Researcher: The target is a DUF1871 domain-containing protein from Bacillales: MEVQVMHMMMYQALDQWDPFRCGEGNYDTEIADAIHAVHDLDSPDKLARKIQGIYEFSFESIIPLEQCKKMAETLLVIKNSGSCTI

The starting nanobody, numbered sequentially rather than by an antibody scheme, is: EVQLLESGGGEVQPGGSLRLSCAASGFTSGNPPSSWYRQAPGKQREWVSTIINDGSTHYAESVKGRFTISRDNAKNTLYLQMSSLRAEDTAVYYCARLGIDASSPEGSGLHFYWGQGTLVTVKP

This is the structural model for those sequences.
Amino acid sequence: MEVQVMHMMMYQALDQWDPFRCGEGNYDTEIADAIHAVHDLDSPDKLARKIQGIYEFSFESIIPLEQCKKMAETLLVIKNSGSCTI
Amino acid sequence: EVQLLESGGGEVQPGGSLRLSCAASGFTSGNPPSSWYRQAPGKQREWVSTIINDGSTHYAESVKGRFTISRDNAKNTLYLQMSSLRAEDTAVYYCARLGIDASSPEGSGLHFYWGQGTLVTVKP
């Protein structure tokens, strides 16, 4: 999968997520940081904690880890282009 | 309950054409990114094509110029028009998309869903 297509899909997933109900288009900085983290991390647990920290820093509020883990799993499927060896 | 149901697979001669369909149900309204993947015997699943919210289309190099992805929003259906088919196109083709289950719309965002697949066999 082309990197540009991958990032467009990740952006759509993260922007629609809207965990603080601010409306779409209000998370661009956090989304950029989260996409960067997806390229650095392959563990759903580590990525989930990284996503949680990114959003907590910006919004001073904690997203439940379980939500962050579901989002991390979605992003990792996109990164792997649906290549499931497992 | 969400469902992605592929159809249109079958046997075809080299150089032939097929149109795959993927009917979606159980999702909230919207047009999130939707894709086709394929898995040939003994190989890993590979990306084939994606259509994005804005209608832009993207293709793997191996299918560019031969395959066309499209969608019909009124029917909630994704299509893959395949032409100039080759033996290496033989695979199970999967519909996949991001979406939110309409029966459990949570604040957890879009999730990735797979269909069960439809077999395309290109025989000499």

Modeller: All structures and outcomes here are computed predictions, not experimental measurements.

Researcher: What happens with T50Y and H58W together, in the binder's CDR2?

Modeller: The pair is computed to be strongly unfavorable. Binder Thr50 rests against target Val5 and Met9, and binder His58 also meets Val5. The mutant has no reliable pose. Two larger rings may crowd this target helix, but their effects cannot be separated.

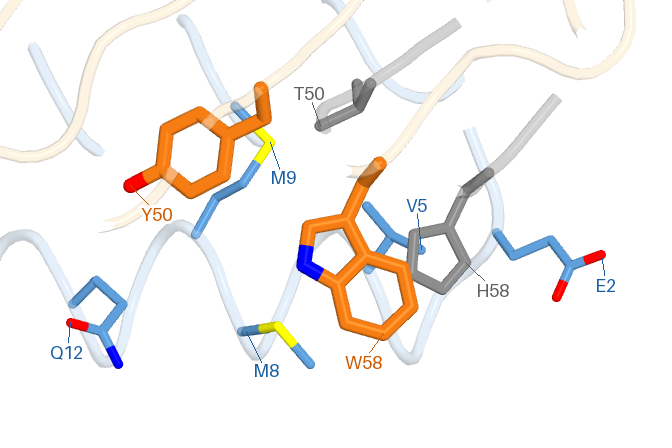
T50Y and H58W beside target Val5, Met8 and Met9, with old side chains gray, new ones orange and target residues blue. Dashes in these pictures mark polar contacts in a single prediction; only those that persist from model to model count as bonds in the text.

Researcher: How does F112I, in CDR3, fare?

Modeller: It is computed to be unfavorable by a wide margin. Binder Phe112 lies against Val77 on a target helix, and with isoleucine the nanobody cannot be placed confidently. Both side chains are hydrophobic, so the flat ring's shape or reach probably matters.

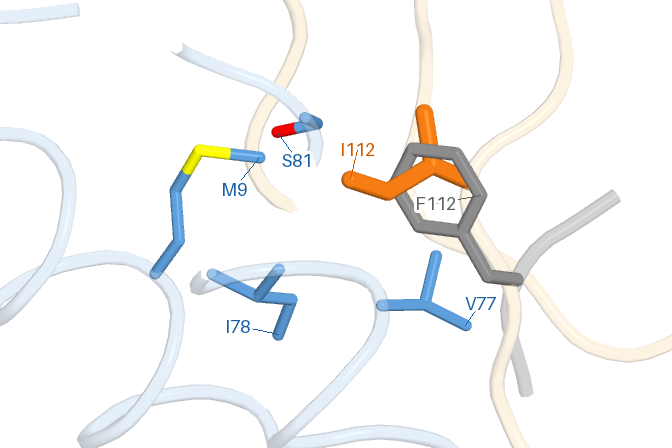
F112I with target Met9, Val77, Ile78 and Ser81.

Researcher: And H111L, next door?

Modeller: That edit is computed to be about neutral, so the starting sequence remains the working design. Binder His111 leans on target Lys70, whereas leucine only grazes target Thr74. Giving up the histidine's contact appears to cost little.

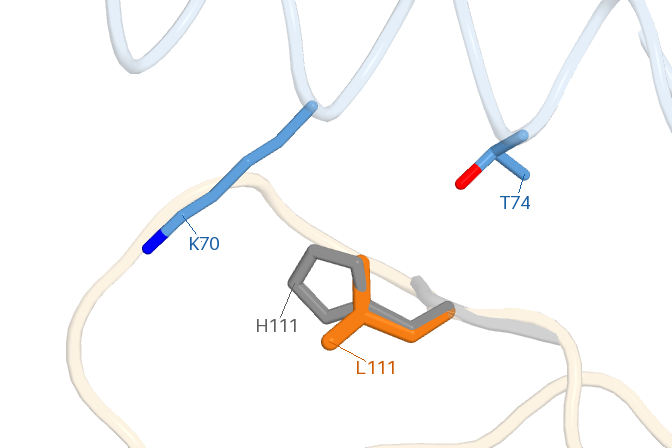
H111L with target Lys70 and Thr74.

Researcher: What does F112V do?

Modeller: This mutant is computed to be very unfavorable. No dependable pose emerges to show whether valine keeps the contact with target Val77. Valine branches close to the backbone, like isoleucine, and is shorter still, so it may fail to cover the surface the ring does.

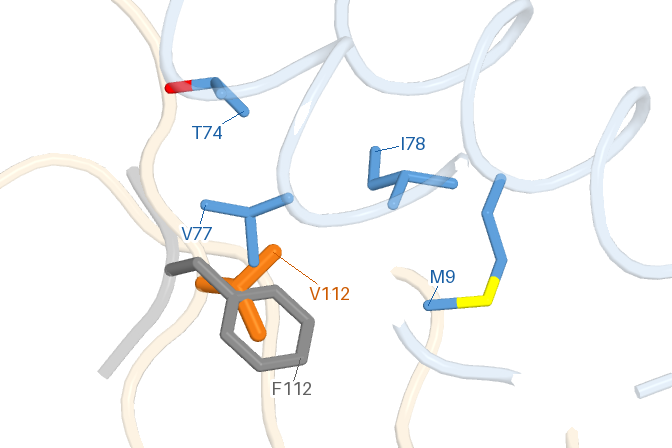
F112V with target Met9, Thr74, Val77 and Ile78.

Researcher: What about S56I, in CDR2?

Modeller: It is computed to be unfavorable. Binder Ser56 only brushes target Met8, and the mutant's placement is uncertain. A hydrophobic side chain near a methionine sounds compatible, and so faint an original contact does not explain the setback.

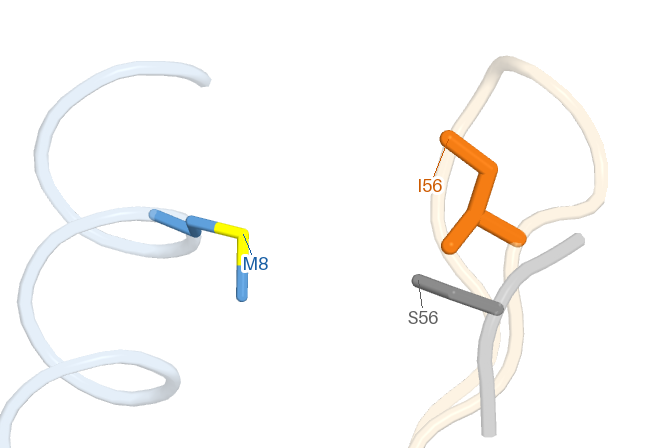
S56I with target Met8.

Researcher: Suppose T50I in CDR2 is combined with L110F in CDR3.

Modeller: The combination is computed to be highly unfavorable, with no trustworthy pose. Binder Thr50 sits against target Val5 and Met9, while binder Leu110 touches target Ala13 and Gln16 and has a backbone hydrogen bond with target Thr74. A rigid ring might disturb that bridge between helices, though neither edit is isolated here.

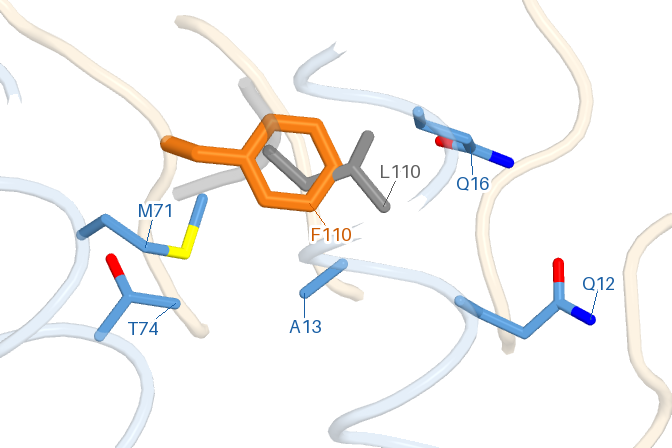
L110F with target Ala13, Gln16 and Thr74.

Researcher: How does F112W compare with the working design?

Modeller: Tryptophan is computed to be strongly unfavorable, and the arrangement that holds binder Phe112 against target Val77 gives way to an uncertain one. Being aromatic is evidently not enough. The site seems to select for phenylalanine's size and shape, and a double ring may be too bulky.

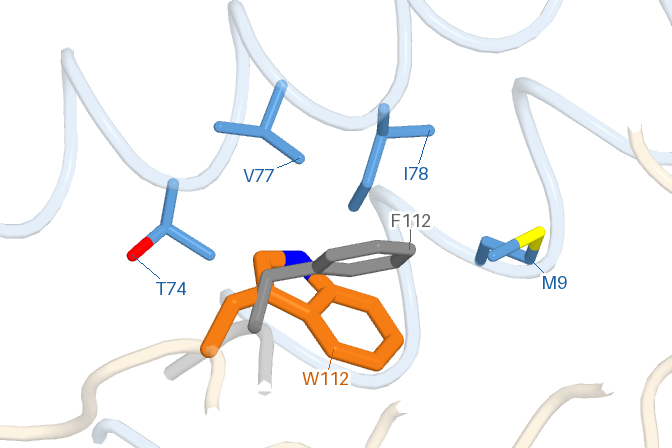
F112W with target Met9, Thr74, Val77 and Ile78.

Researcher: What comes of H111G?

Modeller: It is computed to be favorable, and the edit joins the working design. The histidine's contact with target Lys70 disappears, and glycine just skims target Thr74. Leucine makes the same exchange without benefit, so contacts alone do not explain the gain. Glycine's lack of a side chain, or its backbone freedom, may let CDR3 settle better.

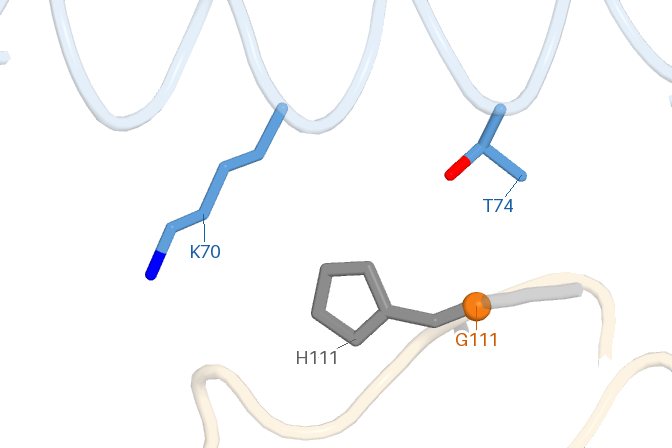
H111G with target Lys70 and Thr74.

Researcher: From there, what do T50I and G111L do together?

Modeller: They are computed to be very unfavorable. In the working design, binder Thr50 meets target Val5 and binder Gly111 scarcely reaches target Thr74, while the mutant cannot be positioned reliably. Losing the helpful glycine probably contributes, but each edit's share is unknown.

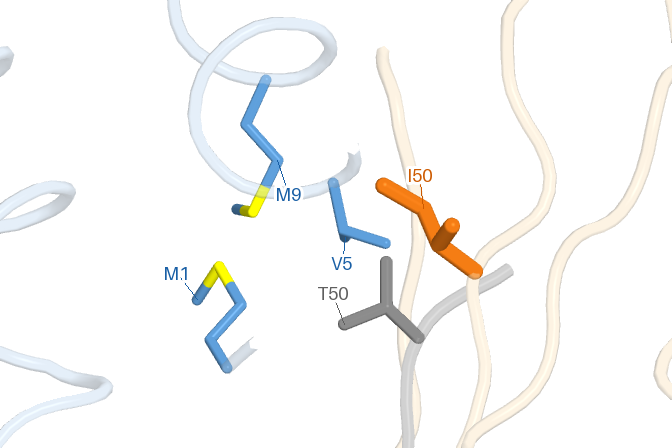
T50I with target Met1, Val5 and Met9.

Researcher: And H58K with F112V?

Modeller: The effect is computed to be large and unfavorable, leaving no credible pose. Binder His58 now lies along target Val5 and Met8, and binder Phe112 spans target Met9 and Val77. F112V alone is very damaging in the starting design and could account for this, so little can be said about the lysine.

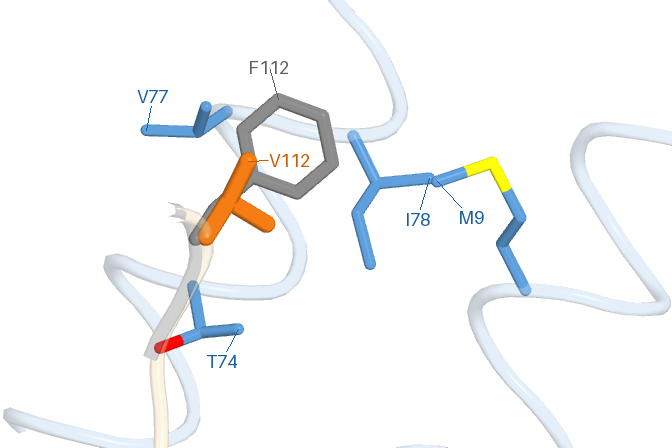
F112V with target Met9, Thr74, Val77 and Ile78.

Researcher: What is the outcome for F112G?

Modeller: Glycine here is computed to be sharply unfavorable. It removes the ring that links target Met9 and Val77, and the complex is no longer predicted with confidence. What suits binder position 111 does not transfer to its neighbor, presumably because this side chain fills space between two target helices.

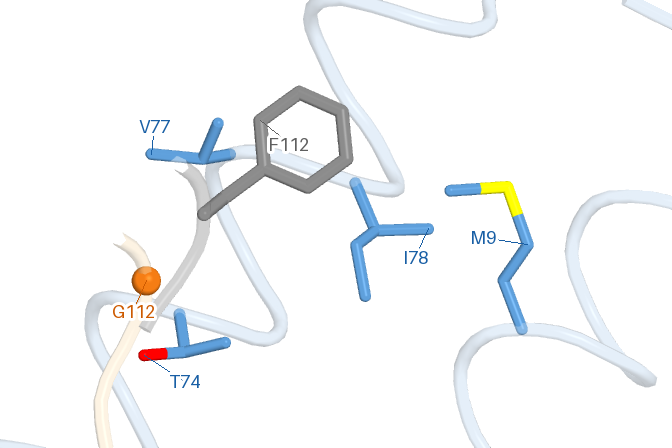
F112G with target Met9, Thr74, Val77 and Ile78.

Researcher: And for F112D?

Modeller: That too is computed to be heavily unfavorable, without a settled pose. Aspartate is short and charged. Putting it where the ring meets target Met9 and Val77 would likely sacrifice hydrophobic contact and strip water from a carboxylate with nothing to compensate.

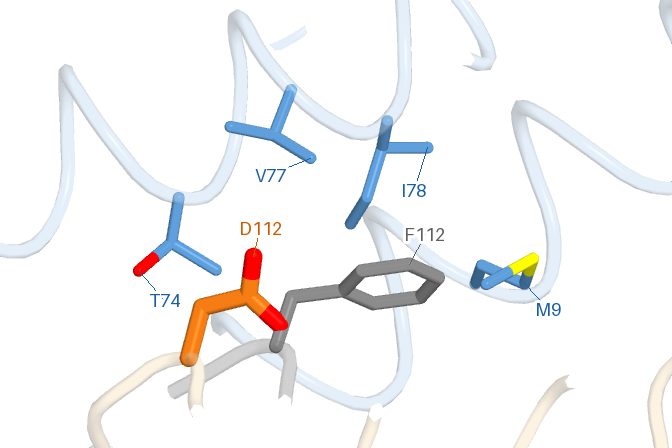
F112D with target Met9, Thr74, Val77 and Ile78.

Researcher: Back in CDR2, how does T50Q do?

Modeller: It is computed to be strongly unfavorable. Binder Thr50 nestles against target Val5, whereas the glutamine mutant has no convincing placement. Threonine is compact and branched, with a methyl group to offer, and a longer, flexible side chain ending in an amide may fit this nonpolar patch poorly.

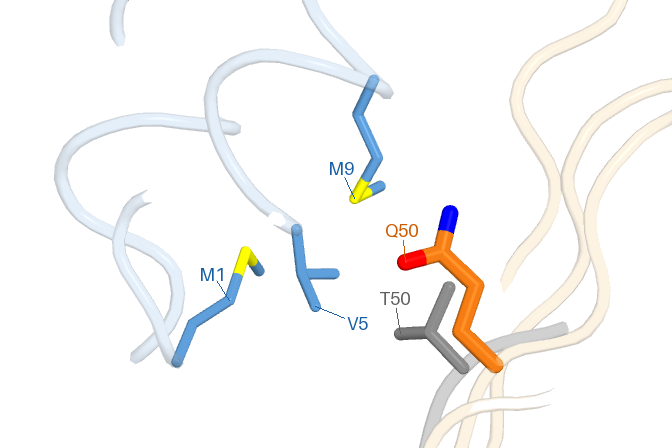
T50Q with target Met1, Val5 and Met9.

Researcher: What if T50I comes with L98I, in CDR3?

Modeller: This pair is computed to be roughly neutral and is not carried forward. Binder position 50 trades target Val5 for Met9. Binder Ile98 keeps leucine's contacts with target Met9, Ala13 and Ile78, loses Gln12 and adds a backbone hydrogen bond with Gln16. Elsewhere, binder Leu110 gains target Gln16, and binder Pro33 loses target Met9.

The gains and losses seem to cancel. Isoleucine, branched like threonine, is therefore tolerated at position 50, at least alongside L98I, which cautions against blaming it for the other pairs that contain it.

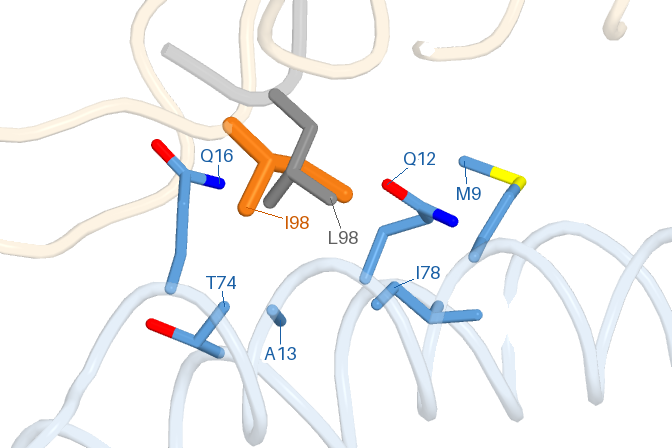
L98I with target Met9, Gln12, Ala13, Gln16 and Ile78.

Researcher: What does Y59R, in CDR2, change?

Modeller: The result is computed to be essentially neutral, and the working design keeps its tyrosine. Binder Tyr59 makes only glancing contact with target Glu2. Arginine could in principle pair with that acid, but it finds no consistent partner on the target, suggesting a peripheral position.

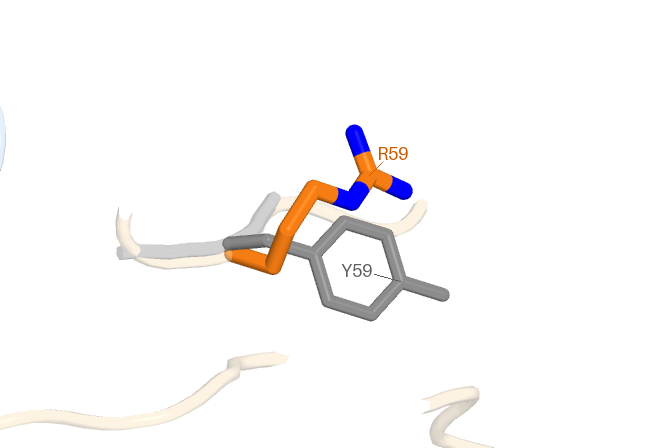
Y59R, with no target residue near enough to be drawn.

Researcher: How about L110R together with G111L?

Modeller: Together they are computed to be highly unfavorable, and the pose becomes unreliable. In the working design, binder Leu110 tucks against target Ala13 and Trp17, with binder Gly111 just reaching target Thr74. The mutant brings a charge to a hydrophobic spot and also gives up the glycine, and either could hurt.

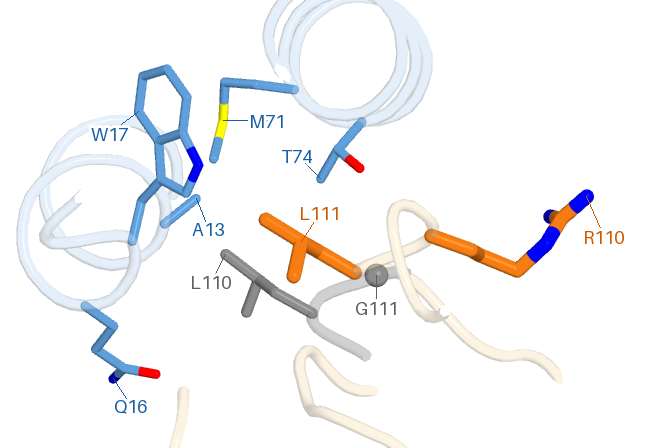
L110R and G111L laid onto the earlier design's pose, with target Ala13, Gln16, Trp17 and Thr74.

Researcher: What about I52L in CDR2 with G109P in CDR3?

Modeller: This mutant is computed to be favorable, and both edits enter the working design. Binder Leu52 meets target Met8 just as isoleucine does. Binder Gly109 has no lasting contact, but proline fits against target Trp17, Gln67, Lys70 and Met71. Backbone hydrogen bonds appear between binder Asn53 and target Gln12, and between binder Gly107 and target Trp17. Binder Thr50 regains target Met9, while binder Leu98 loses target Ala13 and binder Phe112 loses Met9.

Proline offers a nonpolar ring and restricts the backbone, so it may both fill this site and steady the loop. It shows the larger change in contacts, but the credit belongs to the pair.

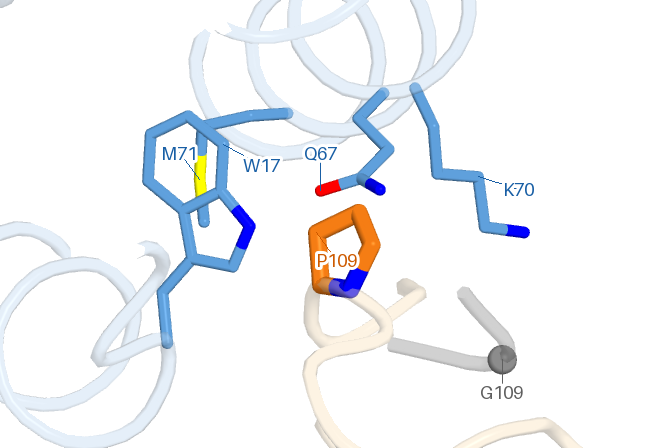
G109P, with the old binder laid onto the new pose, beside target Trp17, Gln67, Lys70 and Met71.

Researcher: And E106P, also in CDR3?

Modeller: It is computed to be favorable and is kept. Binder Glu106 forms a salt bridge with target Lys70 in the starting design, but in the working design it rests against target Arg21. Proline makes no persistent target contact, so new contacts at this position do not explain the gain. It may help hold the loop in a suitable shape.

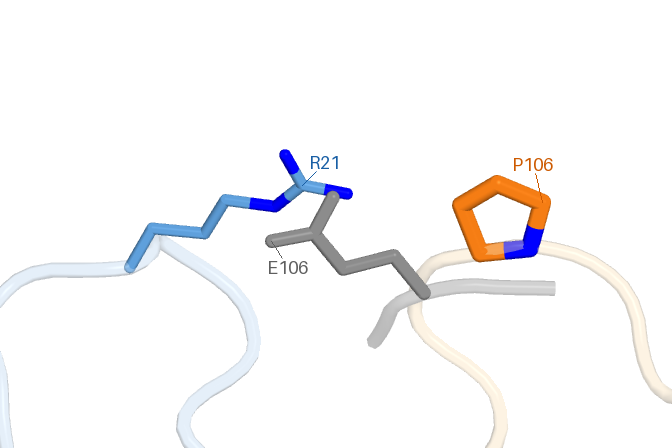
E106P with target Arg21.

Researcher: Which design ranks highest overall?

Modeller: The one carrying I52L, E106P, G109P and H111G. It is computed to be far more favorable than the start, and its interface is predicted with confidence. Its sequence is: EVQLLESGGGEVQPGGSLRLSCAASGFTSGNPPSSWYRQAPGKQREWVSTILNDGSTHYAESVKGRFTISRDNAKNTLYLQMSSLRAEDTAVYYCARLGIDASSPPGSPLGFYWGQGTLVTVKP

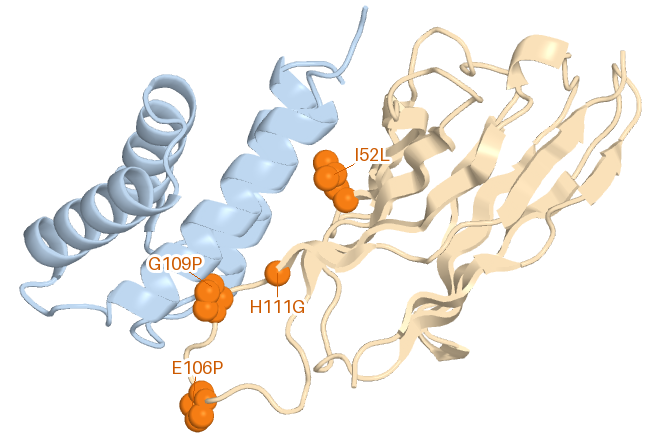
The whole final complex, with the target pale blue, the binder pale orange and side chains that differ from the start as orange spheres.

Researcher: So what does this target want from a binder?

Modeller: The predictions favor closely fitted, mostly nonpolar side chains across its helices. The clearest preference is for phenylalanine at binder position 112, against target Val77 and Ile78. Binder Leu98 covers target Ala13 and Ile78, and binder Leu110 meets target Gln16 while keeping a backbone hydrogen bond with target Thr74. Around them, CDR3 does best with glycine at 111 and prolines at 106 and 109. Pro109, assessed only together with Leu52, occupies the patch around target Trp17 and Met71.

Along target Val5, Met8, Met9 and Gln12, the favored binder offers Pro33, a compact branched residue such as threonine at 50, Leu52 and His58, with Asn53 supplying hydrogen bonds to Gln12. In the binder's framework, Trp47 covers target Met1 and Val5, and Tyr37 meets target Ser81.

The predictions argue against smaller, larger or charged replacements for binder Phe112, glutamine at 50 and isoleucine at 56. Larger rings at 50 and 58, and phenylalanine or arginine at 110, also look risky, though that evidence comes only from paired edits. Added hydrophobic bulk is no dependable gain here, and the predictions appear to reward fit and loop shape instead.